The target was a DUF4265 domain-containing protein from Gammaproteobacteria, possibly represented here by a single domain. Its binding site comprised an exposed strand edge, neighbouring loops and parts of helices, with both hydrophobic and charged side chains.

Target sequence: MIKDVSIVFPGEGLTTGCEVEEIGKDLYILREHPLMSDSAMYGDTIEAVEDSPGQIRFVKVVQESDSQMYDFILTKEIVESEQFKKLKVRLSDNNIFWQNDFGGCFTCFVPQGCSIDIEHEIKQIIT

The binder was a 69-residue minibinder that met this site with a short strand, its flanking loops and two helices.

Starting sequence: NRIRKFRVLDYDLNEEQKKEFQKYMQEAREEMKELFKENVGKMSKEELHKLMTEAFKKAVDDILKKVKQ

Predicted complex (target, then binder):
Amino acid sequence: MIKDVSIVFPGEGLTTGCEVEEIGKDLYILREHPLMSDSAMYGDTIEAVEDSPGQIRFVKVVQESDSQMYDFILTKEIVESEQFKKLKVRLSDNNIFWQNDFGGCFTCFVPQGCSIDIEHEIKQIIT
Amino acid sequence: NRIRKFRVLDYDLNEEQKKEFQKYMQEAREEMKELFKENVGKMSKEELHKLMTEAFKKAVDDILKKVKQ
């Protein structure tokens, strides 16, 4: 069951919204990347305890995602380009999760065994 | 170990400058995290997004000036 929750990360003093998939008691797969967290990332399976309706409190990562996280700092010109928009569509079509934050931070989560070389793809747009 | 690595392909930096950018960007991220924590729940989500976006732009600009001297 997929739902939007607030995740409290008590060790970080952080509360942030995140789409999760509940897979059992106190077990969730992160279906979105929790903004600003250093404790968990997109695709992780976490243990968390529900404090109130719509709020869970992070305990620990029980299984790390098999995806590699890539962070890019890009110019506004590249982020707004048609070539970059097409790249984002193609990534989504290949089940590669990505998000843009703060206008210039582009984060991708590339599954192990995926043939797409995201660094090369972005370099092609820049050149 | 899932350490964040900020890839700065669009800024024409050499390898030493990229290492410096990485160091400074990780420091800036920690400052931005504190800014986020201090302001979440105290303003609208739209206002917070704008605040964080401006902080990010300033941080990147300042770091680029330092590494390109």

All structures and outcomes described here were computed predictions, plausible but unverified by experiment. Each mutant introduced two swaps into the binder's working design, the best version so far, and these were discarded unless stated otherwise.

## Mutant 1: positions 10 and 36

Relative to the starting design, Asp10 to Ile with Phe36 to Ile was predicted to bind far worse. Loop residue 10 lost its hydrogen bonding to target Thr75, while Ile36, in the first helix, reached target Leu14 but no longer Leu35 or Met36. The two effects could not be separated.

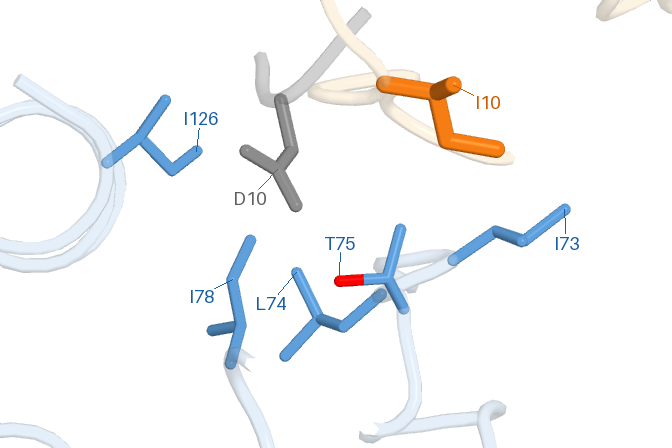
Asp10 to Ile, with the old side chain gray, the new one orange, and target residues including Ile73 and Thr75 blue. Throughout, dashed lines are the polar contacts of just the one model drawn; the text follows the consensus of the predictions, so the two can differ.

## Mutant 2: positions 7 and 36

When Arg7 to Asn and Phe36 to Glu were modeled, the complex was greatly destabilized. Asn7 preserved strand pairing but lost the salt bridge to target Glu119. Glu36 exchanged hydrophobic contacts for a hydrogen bond to target Thr16, probably a poor trade beside a nonpolar patch.

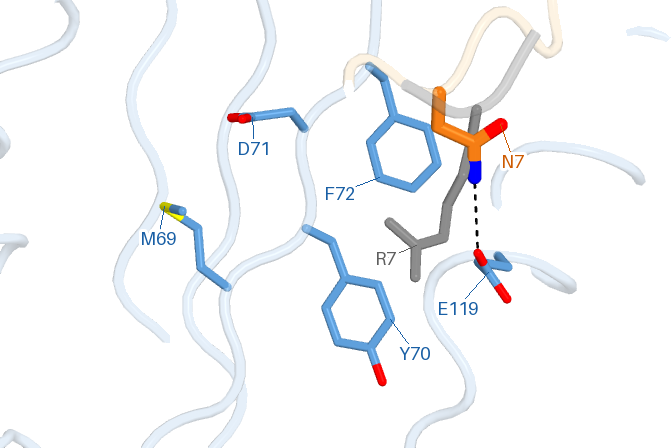
Arg7 to Asn beside target Asp71, Phe72 and Glu119.

## Mutant 3: positions 2 and 56

Under Arg2 to Glu and Phe56 to Tyr, the interface was predicted to weaken. Reversing the charge near the binder's amino terminus removed a salt bridge to target Asp44. In the second helix, Tyr56 lost target Ile73 and Gly104, perhaps because its hydroxyl suited that surface poorly.

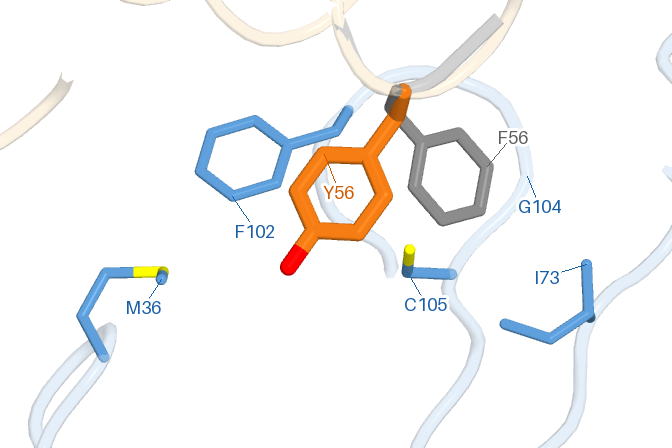
Phe56 to Tyr among target Met36, Ile73, Phe102 and Cys105.

## Mutant 4: positions 9 and 56

Relative to the working design, Leu9 to His with Phe56 to Tyr was expected to bind worse. His9, on the strand, exchanged target Glu119 and Ile122 for Ile126. Tyr56 shed the same contacts as before, which cast suspicion on it without isolating it.

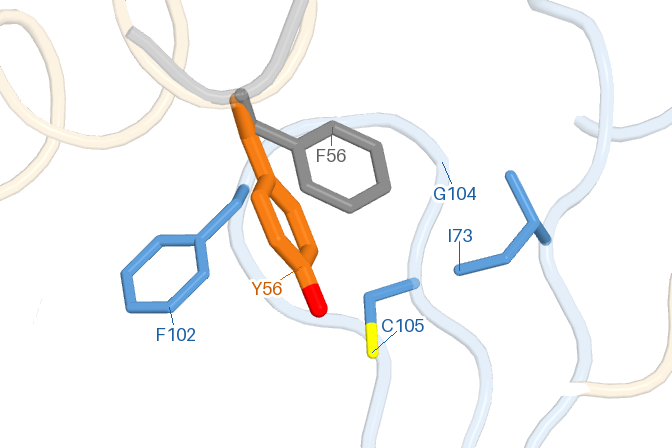
Phe56 to Tyr near target Ile73, Phe102 and Gly104.

## Mutant 5: positions 5 and 11

When Lys5 to Met and Tyr11 to Met were modeled, the complex was essentially unaffected. Residue 5 only grazed target Asp71 in either form, and Met11 retained target Ile73 and Thr75 while losing Leu74. Both loop positions appeared fairly tolerant.

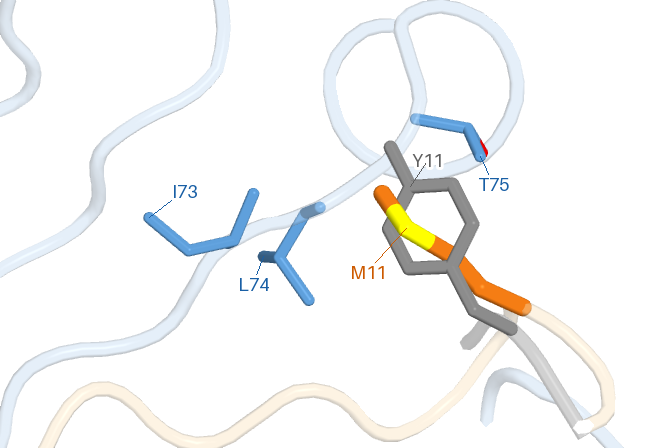
Tyr11 to Met beside target Ile73, Leu74 and Thr75.

## Mutant 6: positions 9 and 29

Under Leu9 to Tyr and Arg29 to Phe, the predicted interface became stronger, and both swaps entered the working design. Tyr9 reached target Ile126 in place of Glu119. Phe29, in the first helix, gave up a salt bridge to target Asp38 and lay against Met36 and Phe102. Either ring may have buried more hydrophobic surface.

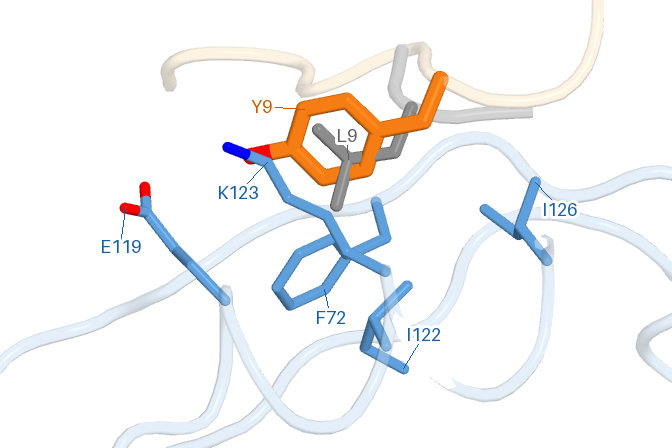
Leu9 to Tyr among target Phe72, Ile122 and Ile126.

## Mutant 7: positions 6 and 12

Compared with the new working design, Phe6 to Trp with Asp12 to Gly was predicted to bind about equally well. The larger ring at loop position 6 added target Cys105 to its contacts with Asp71 and Ile73. Residue 12 had no lasting contact before or after.

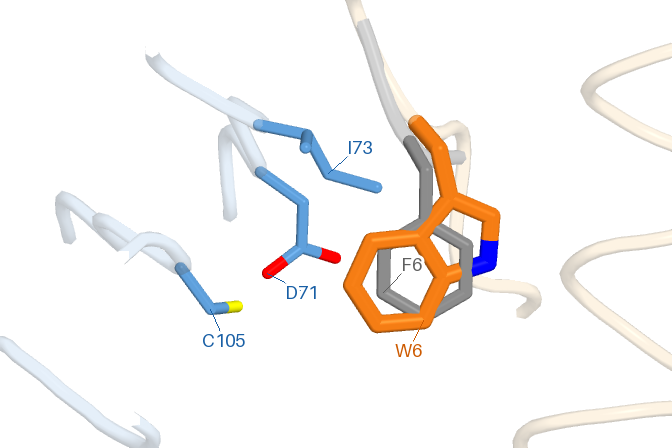
Phe6 to Trp beside target Asp71, Ile73 and Cys105.

## Mutant 8: positions 36 and 56

When Phe36 to Tyr and Phe56 to Leu were modeled, the complex was about as stable as before. Tyr36 kept its hydrophobic partners and hydrogen-bonded to target Thr16, whereas the smaller Leu56 lost target Ile73 and Cys105. A gain may have offset a loss.

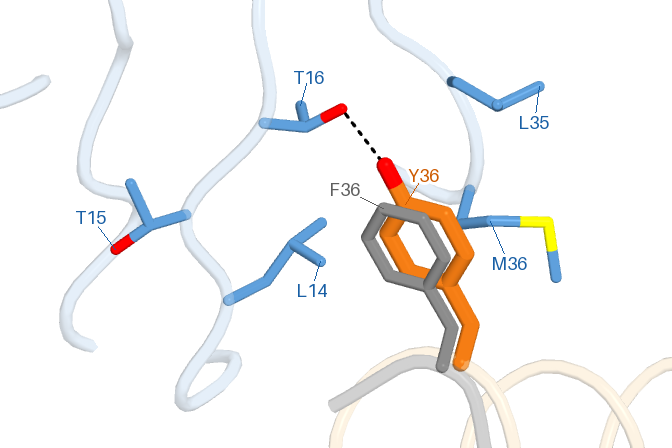
Phe36 to Tyr among target Leu14, Thr16, Leu35 and Met36.

## Mutant 9: positions 25 and 37

Under Met25 to Trp and Lys37 to Gln, both in the first helix, the computed interface became weaker. Trp25 still touched target Ile73, and residue 37 moved its hydrogen bond from the backbone of target Glu12 to that of Thr15. Binder Phe29 lost target Phe102, but no clear cause emerged.

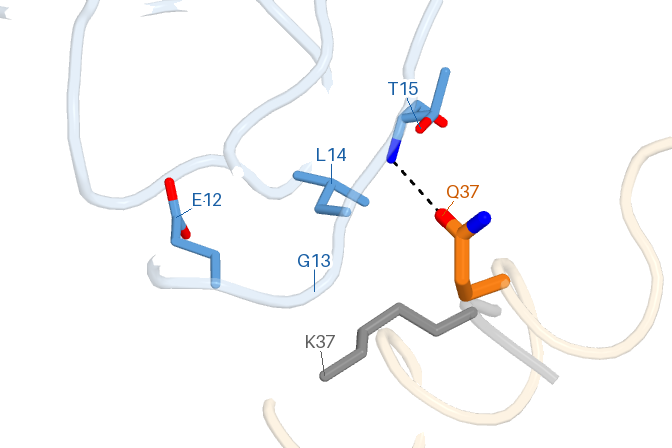
Lys37 to Gln beside target Glu12, Gly13, Leu14 and Thr15.

## Mutant 10: positions 6 and 10

Relative to the working design, Phe6 to Trp with Asp10 to Gly was predicted to bind better, and both swaps were kept. Trp6 again reached target Cys105, while Gly10 gave up the hydrogen bond to target Thr75. Since Trp6 had brought no net gain in mutant 7, glycine probably contributed, perhaps by letting the adjoining strand settle: binder Val8 now met target Ile73.

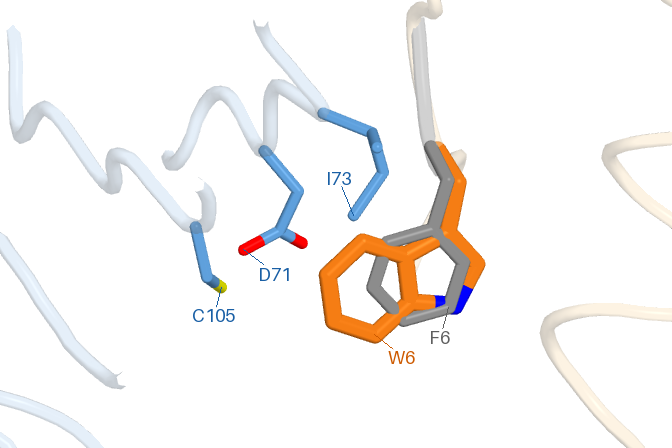
Phe6 to Trp with target Asp71, Ile73 and Cys105.

## Mutant 11: positions 2 and 53

When Arg2 to Leu and Thr53 to Asp were modeled, the complex was destabilized. Leu2 gained a backbone hydrogen bond to target Asp38 but forfeited salt bridges to Asp44 and Glu64. Asp53, in the second helix, stayed against target Phe102, where a charge was probably unfavorable.

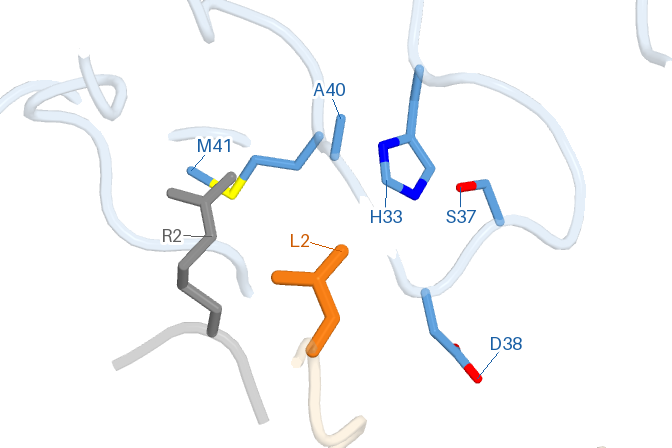
Arg2 to Leu near target Asp38 and Met41, with the old binder laid onto the new pose.

## Mutant 12: positions 53 and 56

Under Thr53 to Glu and Phe56 to Ser, the interface was predicted to become far weaker. Residue 53 shifted from target Phe102 to Gly103. Ser56 lost target Ile73 and Gly104 and merely brushed Phe102 and Cys105, so the polar pair probably left this hydrophobic patch poorly covered.

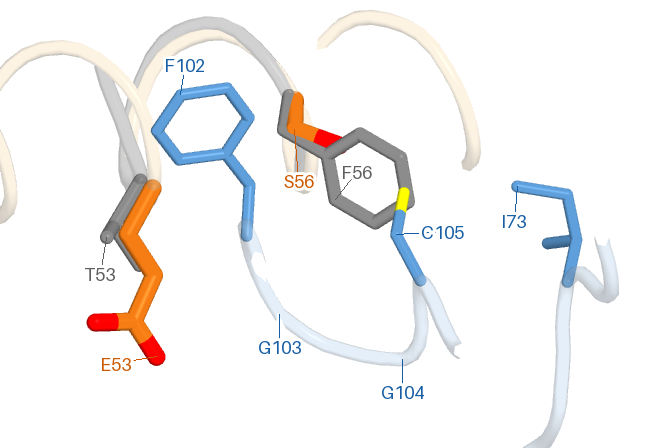
Phe56 to Ser and Thr53 to Glu near target Ile73, Phe102 and Gly103.

## Mutant 13: positions 29 and 32

Against the working design, Phe29 to Ile with Met32 to Ile was expected to bind worse. Phe29 had rested on target Leu35 and Met36, and binder Met32 on target Phe102. Both isoleucines only skimmed target Met36, suggesting that these shorter, branched side chains lacked the reach.

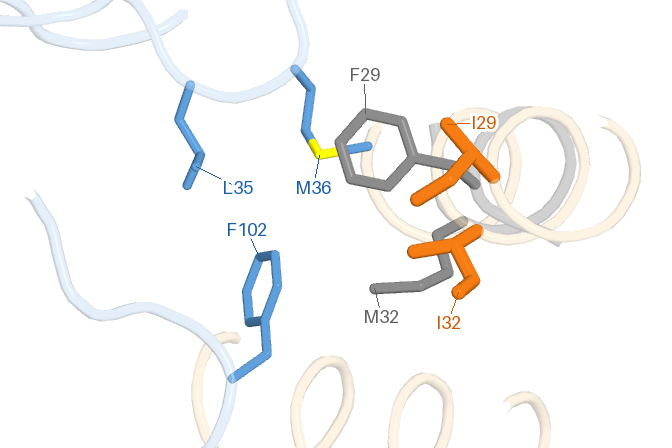
Phe29 to Ile and Met32 to Ile near target Leu35, Met36 and Phe102.

## Mutant 14: positions 10 and 36

When Gly10 to Asn and Phe36 to Met were modeled, the complex lost stability. Asn10 restored a hydrogen bond to target Thr75, but binder Tyr9 lost its backbone pairing with target Ile73. The new methionine kept target Leu14 and Met36 but not Thr16. Poorer pairing or the missing ring could have been responsible.

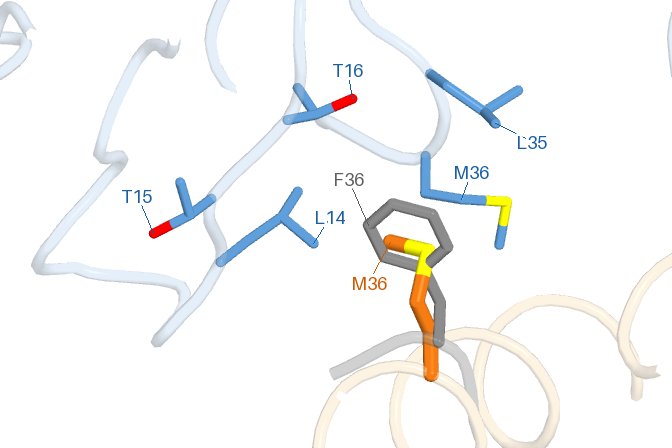
Phe36 to Met among target Leu14, Thr16 and Met36.

## Mutant 15: positions 9 and 29

Under Tyr9 to Leu and Phe29 to Arg, the predicted interface became neither stronger nor weaker. Leu9 lost target Glu119 and Ile126, while Arg29 regained its salt bridge to target Asp38. These swaps reversed mutant 6, so that pair's advantage apparently depended on the surrounding sequence.

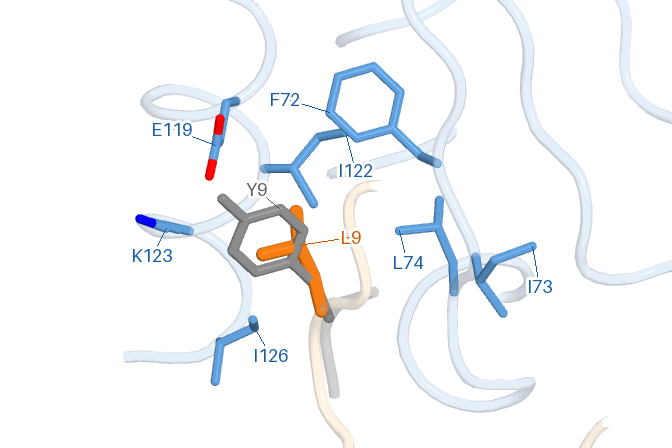
Tyr9 to Leu among target Phe72, Glu119 and Ile126.

## Mutant 16: positions 9 and 25

Relative to the working design, Tyr9 to Leu with Met25 to Arg was predicted to bind better, and both swaps were carried forward. Leu9 again lost target Glu119 and Ile126 but kept its backbone pairing, and Arg25 lay against target Ile73 as methionine had. Binder Trp6 gained target Phe72, yet the contacts did not clearly explain the improvement.

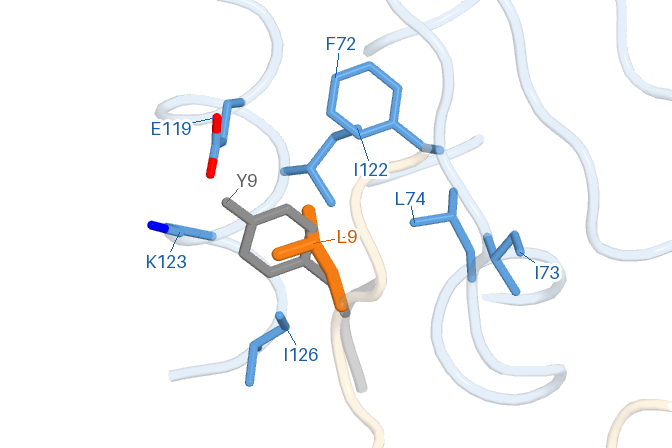
Tyr9 to Leu beside target Phe72, Leu74, Ile122 and Lys123.

## Mutant 17: positions 11 and 56

When Tyr11 to Phe and Phe56 to Leu were modeled, the complex was destabilized. Phe11 lacked the hydroxyl that had bonded to the backbone of target Leu74. Leu56 kept the same partners but may have filled the space less fully, and binder Met32 lost target Phe102.

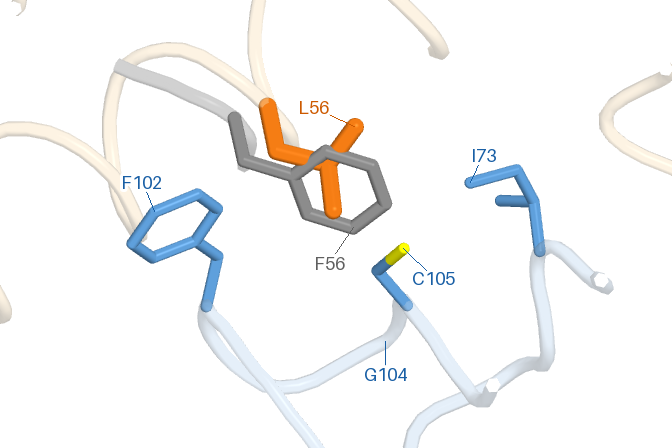
Phe56 to Leu among target Ile73, Phe102 and Cys105.

## Mutant 18: positions 2 and 21

Under Arg2 to Lys and Phe21 to Ile, the interface was predicted to become far weaker. The binder could not be placed reliably, so its new contacts were unknown. Arg2 had formed a salt bridge with target Asp44, whereas Phe21, in the first helix, hardly reached the target and may instead have supported the binder's fold.

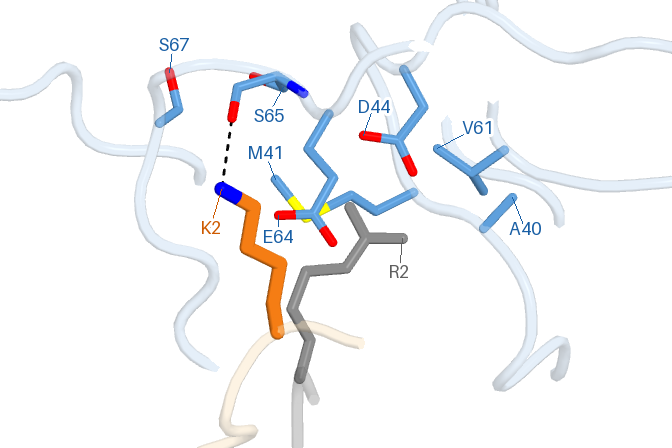
Arg2 to Lys near target Met41, Asp44 and Glu64.

## The resulting design

The best design overall was mutant 16, which differed from the start by Phe6 to Trp, Asp10 to Gly, Met25 to Arg and Arg29 to Phe. It was predicted to bind far better than the starting design, with a confidently modeled interface.

Final sequence: NRIRKWRVLGYDLNEEQKKEFQKYRQEAFEEMKELFKENVGKMSKEELHKLMTEAFKKAVDDILKKVKQ

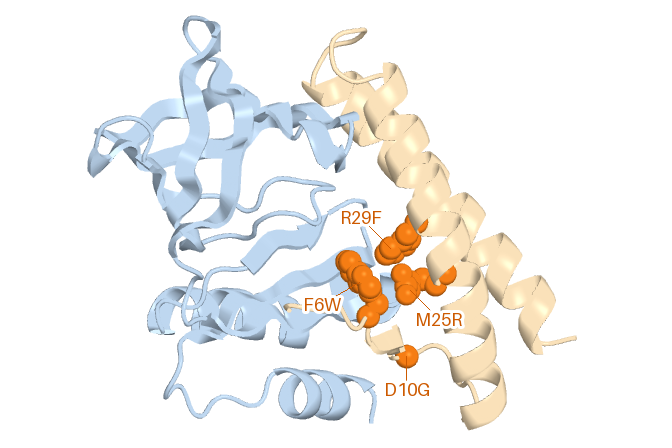
The final complex, with the target pale blue, the binder pale orange and side chains that differ from the start as orange spheres.

## What the target favored

The predictions favored a binder strand paired through residues 7 and 9 with the backbone of target Asp71 and Ile73. Around it, the best design placed Arg2, Arg4 and Arg7 against target Asp44, Asp71 and Glu119, respectively. Favored designs had an aromatic ring at binder position 6, leucine or tyrosine at 9, glycine at 10 and tyrosine at 11, although methionine had been tolerated there.

On the binder's helices, the predictions favored large hydrophobic side chains: Met32 and Phe56 over target Phe102, and an aromatic residue 36 against target Leu14, Leu35 and Met36. Binder position 29 accepted phenylalanine or arginine, and the best design had Arg25 beside target Ile73 and Lys37 at the backbone of target Glu12. Because swaps came in pairs, individual blame remained uncertain, but the predictions argued against replacing Arg2, placing acidic residues at 53 or polar ones at 56, shortening 29 and 32 together, or removing the ring at 36.